User: I'm trying to understand a binding site that poses an awkward chemical problem. It has a small greasy patch on a strand, but aspartates crowd around it, so a binder has to cover oil and answer a lot of negative charge at once. The target is a bacterial DUF4303 domain-containing protein, and the starting binder is a 68-residue minibinder.
Target sequence: MMFDVEKLTDFAEAEIQRFATTHQDETFYAFCIDAQLLCLNSEEQLEKTLASHQHSPANGRNGEQAQDWRDNPARWAYQGFATFDQDNGFDDELYDDHLDMDEDQRKTSEYARAMDRVLELLAEREAFRFLKTSDDFRAIRVEHDY
Starting binder sequence: MDFLAFLAAAGLQVPEQHRLRVFLYYRRMRRRMDREIRRAREEGEEVDEEELFREFREKLEKYVRRLQ
How does the starting binder handle the site?

Model: Mostly with one arginine-rich helix, helix 2. Nothing here has been made or assayed; the structures and the binding effects alike are computed predictions. In the model, binder R21 pairs with target D34, R27 and R31 with D92, R31 also with D96, R32 with D100 and R35 with D97. Binder L20 and L24 cover target L37, and Y25 rests on Y146. Helix 3 adds a few contacts near R75 and D145.

User: Take K62A first. K62 is on helix 3 and has no lasting contact with the target. What does removing its charge do?

Model: Predicted affinity is essentially unchanged, so the starting design remains the best design so far. A62 doesn't touch the target either, which probably explains the indifference.

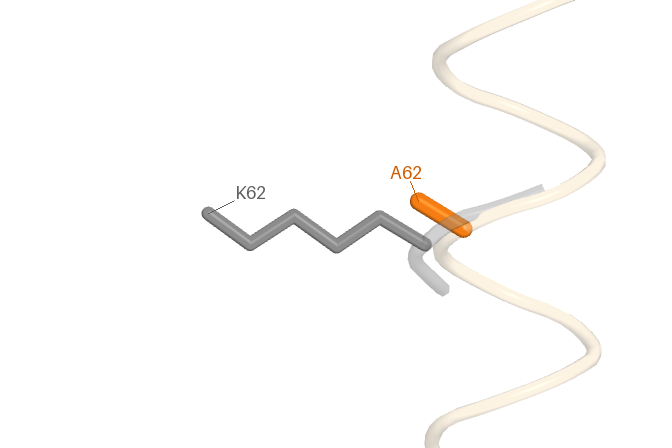
K62A in close-up, with the old side chain gray and the new one orange; no target residue (these would be blue) is close enough to be drawn. Only one of the repeated predictions is pictured each time, with dashes for its possible hydrogen bonds; the description keeps to bonds found in a majority of the models.

User: Now a double variant, Y25L/L67H. Y25 on helix 2 lies against target Y146, and L67 on helix 3 makes a hydrogen bond through its backbone to target R75. Does the pair help?

Model: No, predicted affinity is lower, and neither mutation is kept. L25 still rests on Y146. H67 swaps the R75 bond for contact with A74 and a hydrogen bond to H144. The variant can't say which mutation costs more, and the contacts don't settle it.

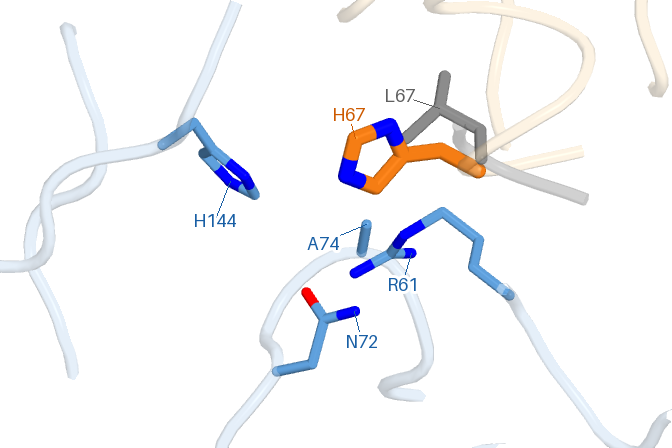
L67H in close-up, with target residues R61, N72, A74 and H144.

User: What about R21W? R21 is on helix 2, paired with target D34, lying over L37 and A74, and hydrogen-bonded to Q79. Tryptophan could cover more of the greasy patch.

Model: This variant is predicted to diminish binding severely, and R21 stays. The model gives no trustworthy placement for it, so there are no new contacts to read. A likely reason is that tryptophan, though large and greasy, has no positive charge to offer D34.

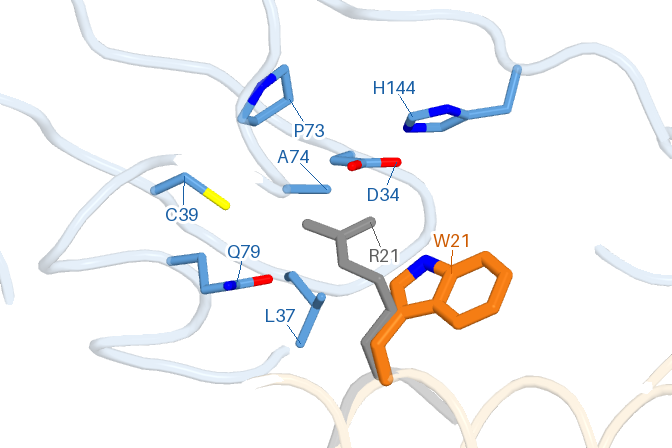
R21W laid onto the earlier design's pose, with target residues D34, L37, C39, P73, A74, Q79 and H144.

User: Then M29L, also on helix 2. M29 has no lasting contact with the target.

Model: Predicted affinity is higher, and M29L is carried forward as the best design so far. L29 doesn't touch the target either. What changes is nearby: R21 now also lies against Q79 and H144 and hydrogen-bonds to H144. The benefit may be indirect, but the contacts don't show how residue 29 would cause it.

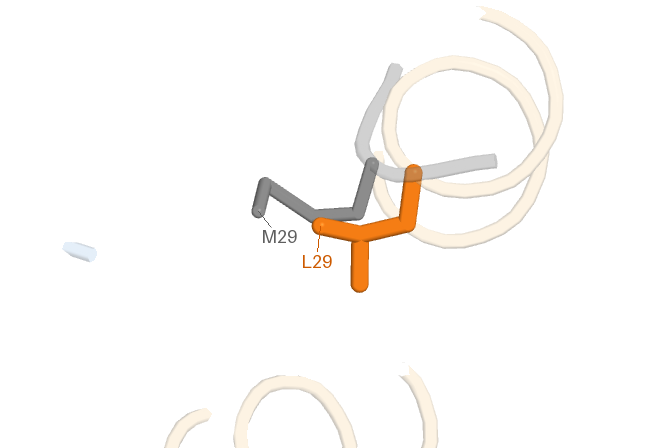
M29L in close-up; no target residue is close enough to be drawn.

User: On that background, try L20Q. L20 is on helix 2 and covers target L37, so this puts a polar side chain beside a greasy one.

Model: It makes no real difference to predicted affinity, and the M29L design stands. Q20 gives up L37 and hydrogen-bonds to target T83, while R21 loses its packing against H144. The new polar contact may offset the lost greasy one.

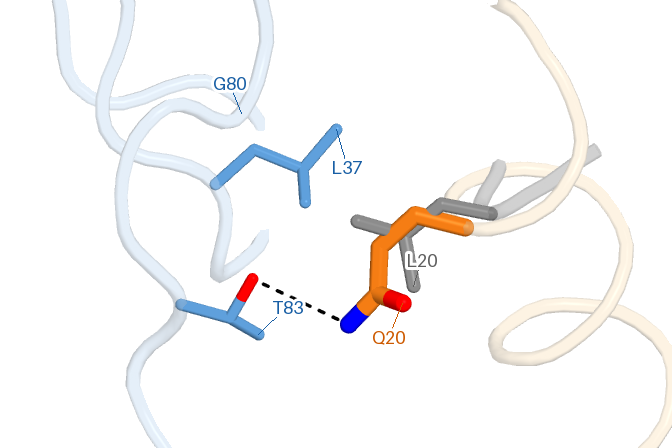
L20Q in close-up, with target residues L37, G80 and T83.

User: Next is R19A/L24V. Both positions are on helix 2. R19 has no lasting target contact, while L24 sits against Q36 and L37.

Model: Predicted affinity is much lower, so both mutations are dropped. The model has no reliable pose for this variant, and with two changes at once the loss can't be assigned to either.

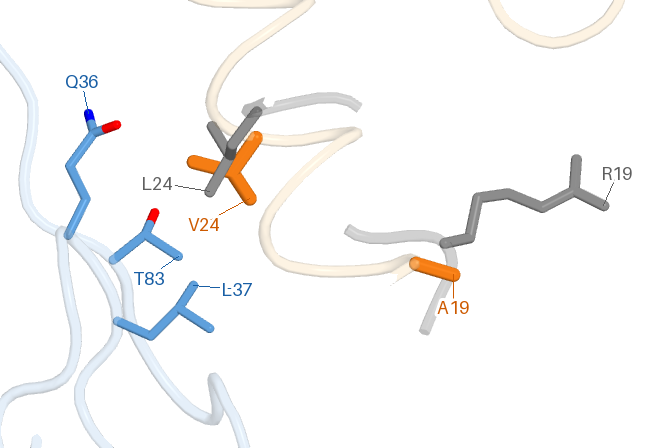
L24V and R19A in close-up, with target residues Q36, L37 and T83.

User: Let's bring L20Q back, joined to a new mutation: L20Q/R28M. In the best design so far, R28 on helix 2 pairs with target D96 and D100 and lies against L99, while L20 covers L37. Is giving up an arginine here wise?

Model: The pair is predicted to boost binding, so L20Q and R28M both join M29L in the best design so far. M28 keeps the contact with L99 but drops both charge pairs, and Q20 only grazes L37 and T83. Since L20Q alone was neutral, R28M or the combination probably brings the gain. Methionine's greasy side chain may suit L99 better, with other arginines still facing the aspartates.

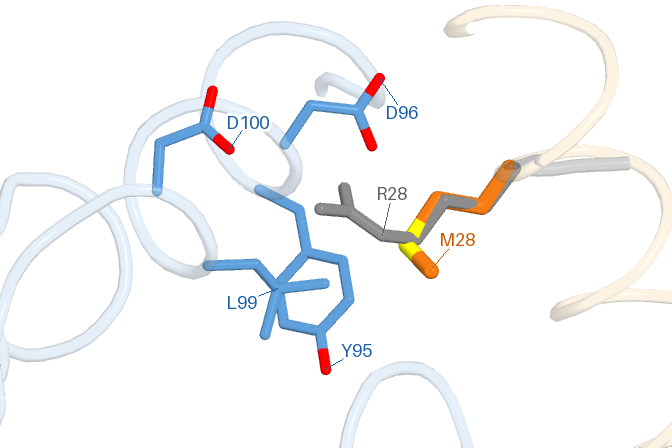
R28M in close-up, with target residues Y95, D96, L99 and D100.

User: How does Y25S/R32Q fare on this new background? Y25 rests on target Y146, and R32, further along helix 2, pairs with D100.

Model: Predicted affinity is far lower, and neither mutation is kept. S25 still meets Y146, but Q32 has no lasting target contact. Binder Q20 gains G80, R27 a hydrogen bond to Q36, and L67 a backbone hydrogen bond to R75, while Y63 leaves H144. Glutamine is uncharged and can't replace the pairing with D100, a plausible cause, though this variant alone doesn't prove it.

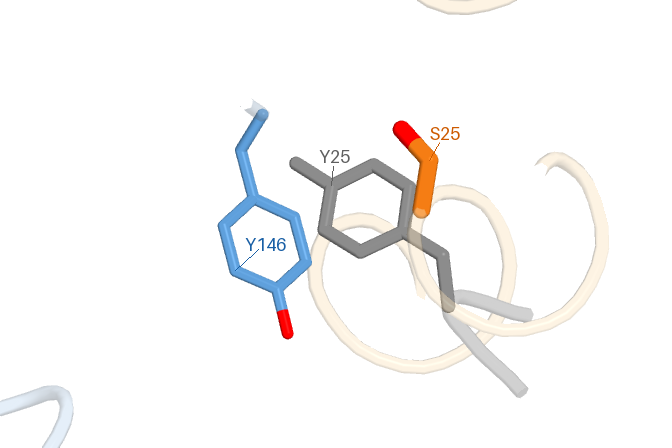
Y25S in close-up, with target residue Y146.

User: Then Q17N/L24V. Q17, near the start of helix 2, just grazes target Q79, and L24 covers Q36 and L37.

Model: This variant is also predicted to weaken binding greatly, and the best design so far is unchanged. N17 gains a backbone hydrogen bond to Q79, but V24 touches only Q36. Losing the contact with L37 may contribute; how much belongs to each mutation is open.

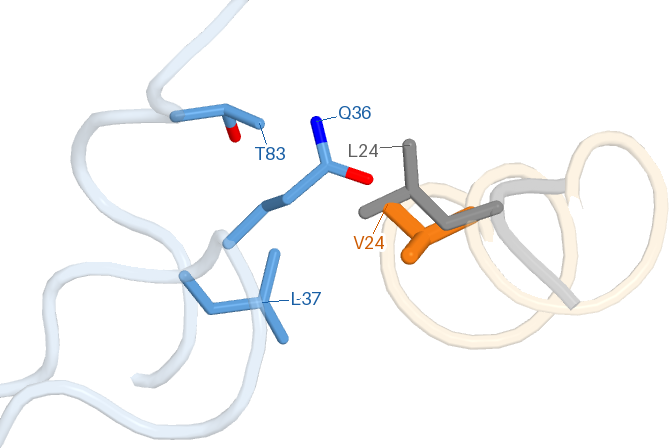
L24V in close-up, with target residues Q36, L37 and T83.

User: Q17N could also be paired with M28H. Q17 is the same light touch on Q79, and M28 sits on target L99. Histidine might reach an aspartate.

Model: It does, yet predicted affinity falls sharply, and both mutations are set aside. H28 hydrogen-bonds to D96 and touches D96 and L99, N17 makes its backbone bond to Q79, and Q20 gains L37. Against that, binder Y63 loses its hydrogen bond and packing with H144. The gains on paper don't explain so large a drop, and the two mutations can't be separated.

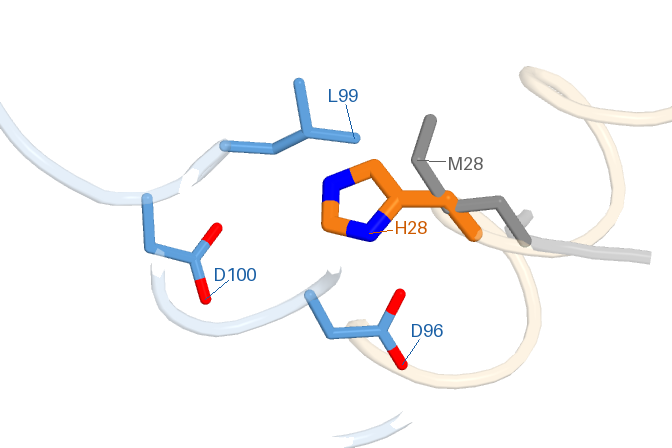
M28H in close-up, with target residues D96, L99 and D100.

User: And E16P/R32Q? E16 on helix 2 has no lasting target contact; R32 pairs with D100.

Model: Predicted affinity is much lower again, and E16 and R32 stay. No dependable pose emerges, so there are no contacts to interpret. Proline tends to disrupt helices and glutamine lacks arginine's charge, so either could be to blame.

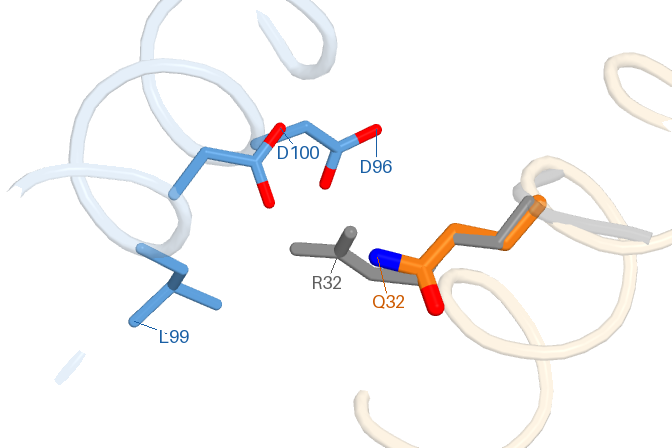
R32Q laid onto the earlier design's pose, with target residues D96, L99 and D100.

User: Can we test Y25S by itself, then? Y25 still rests on target Y146.

Model: Alone, it leaves predicted affinity about where it was, and Y25 is retained. S25 has only a faint contact with Y146, and R21 loses its hydrogen bond to H144, but Q20 reaches L37 and L24 reaches T83. Those gains may compensate. This also casts R32Q, or its pairing with Y25S, as the likelier source of the earlier large loss.

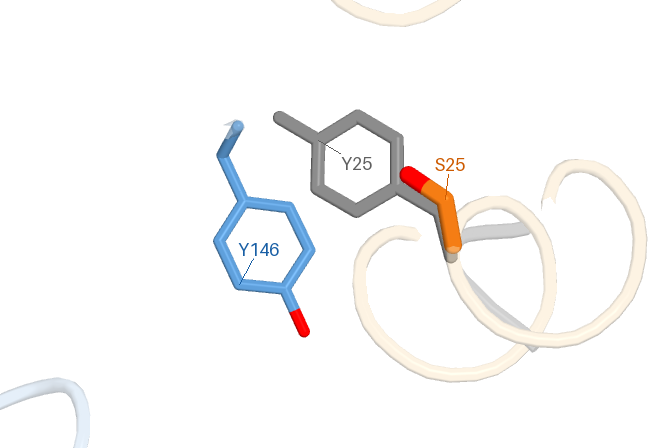
Y25S in close-up, with target residue Y146.

User: L24V deserves the same treatment. L24 sits on target Q36 and L37.

Model: By itself it is predicted to diminish binding, so L24 stays. V24 keeps Q36 but loses L37, probably because valine is shorter than leucine. The drop is smaller than with Q17N/L24V, which suggests that Q17N, or the combination, adds a cost of its own.

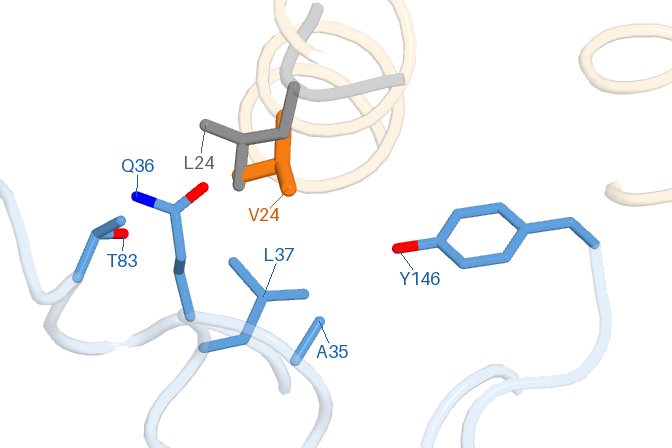
L24V in close-up, with target residues A35, Q36, L37, T83 and Y146.

User: What about F23K, on helix 2? F23 has no lasting target contact, and lysine would add positive charge near an acidic site.

Model: Predicted affinity barely moves, and F23 is kept. K23 doesn't touch the target, so its charge appears to find no partner. R27 loses its pairing with D92, and the contacts don't explain why that carries no visible penalty.

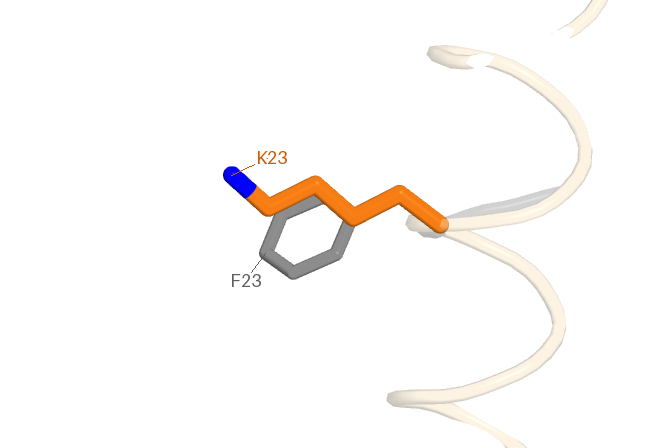
F23K in close-up; no target residue is close enough to be drawn.

User: Back to R21, now with R21D. In the best design so far, R21 pairs with target D34, lies over L37, A74 and H144, and hydrogen-bonds to Q79 and H144.

Model: Predicted affinity collapses, and R21 remains. There is no trustworthy pose. Aspartate reverses the charge and would likely repel D34; tryptophan, merely uncharged, also failed badly in the predictions.

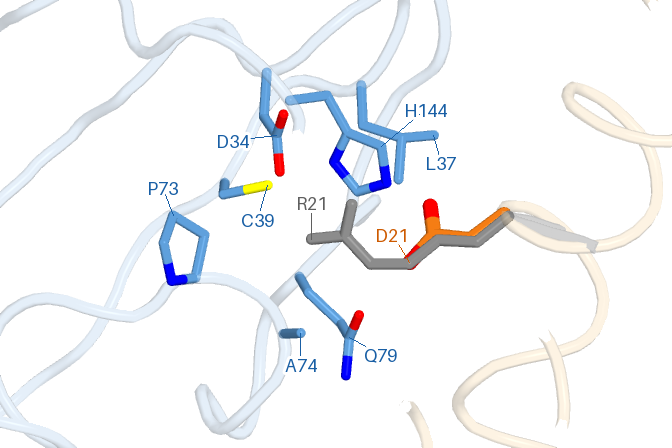
R21D laid onto the earlier design's pose, with target residues D34, L37, C39, P73, A74, Q79 and H144.

User: Does a gentler swap, R66K, behave differently? R66 on helix 3 pairs with target D145 and rests on Y146.

Model: It is predicted to bind about equally well, so R66 simply stays. K66 keeps the charge pair with D145 and contact with Y146, and hydrogen-bonds to the backbone of both. The preserved positive charge is the likely reason.

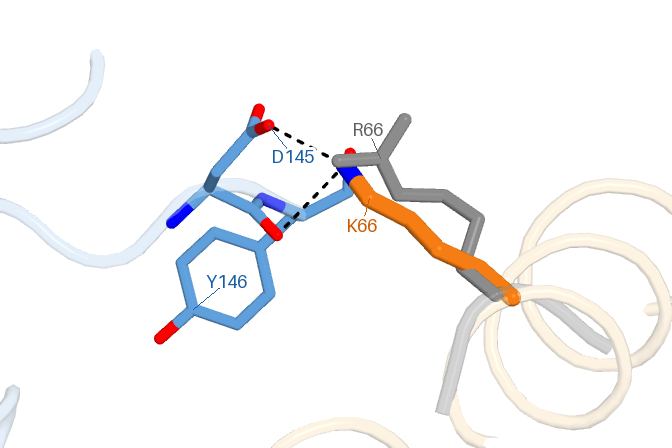
R66K in close-up, with target residues D145 and Y146.

User: And R31Y? R31 on helix 2 pairs with target D92 and D96 and lies against D92.

Model: That is predicted to weaken binding drastically, and R31 is kept. The binder settles in a different pose, where Y31 rests on target Q86. Tyrosine has no positive charge for the two aspartates, which probably matters here.

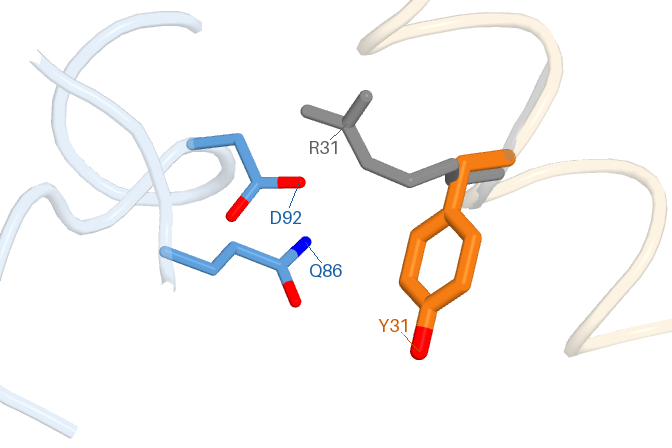
R31Y, with the old binder laid onto the new pose and target residues Q86 and D92.

User: So which design comes out on top?

Model: The one carrying L20Q/R28M/M29L, with predicted affinity far higher than the start's.
Final binder sequence: MDFLAFLAAAGLQVPEQHRQRVFLYYRMLRRRMDREIRRAREEGEEVDEEELFREFREKLEKYVRRLQ

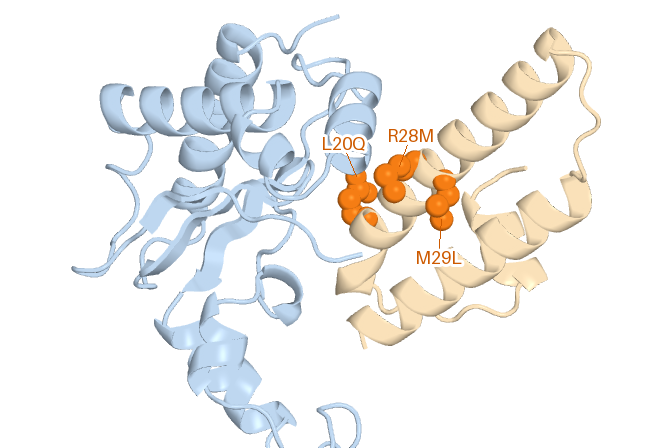
The whole final complex, target pale blue and binder pale orange, with the side chains that differ from the start as orange spheres.

User: What does this target want from a binder, then?

Model: The predictions favor a helix that places positive charge precisely and keeps a little grease between. Position 21 needs arginine, facing D34: both an aromatic and an acidic replacement fail badly. Position 31 also favors arginine, for D92 and D96. Position 32 probably does too, for D100, although R32Q was only tried alongside other mutations. At 66, arginine and lysine serve equally well opposite D145.

For the greasy contacts, position 24 favors leucine over the shorter valine, to reach L37. Position 28 favors methionine against L99, though that gain came together with L20Q. Leucine at 29 helps without touching the target.

Other places are forgiving: 20 accepts leucine or glutamine, 25 tolerates serine, and single changes at 23 and 62 hardly matter. Avoid stripping or reversing the charge at 21 and 31, and be wary of Q17N and E16P, which appeared only in poor pairs. Nor is a new hydrogen bond proof of progress: several variants gain one and are still predicted to bind far worse.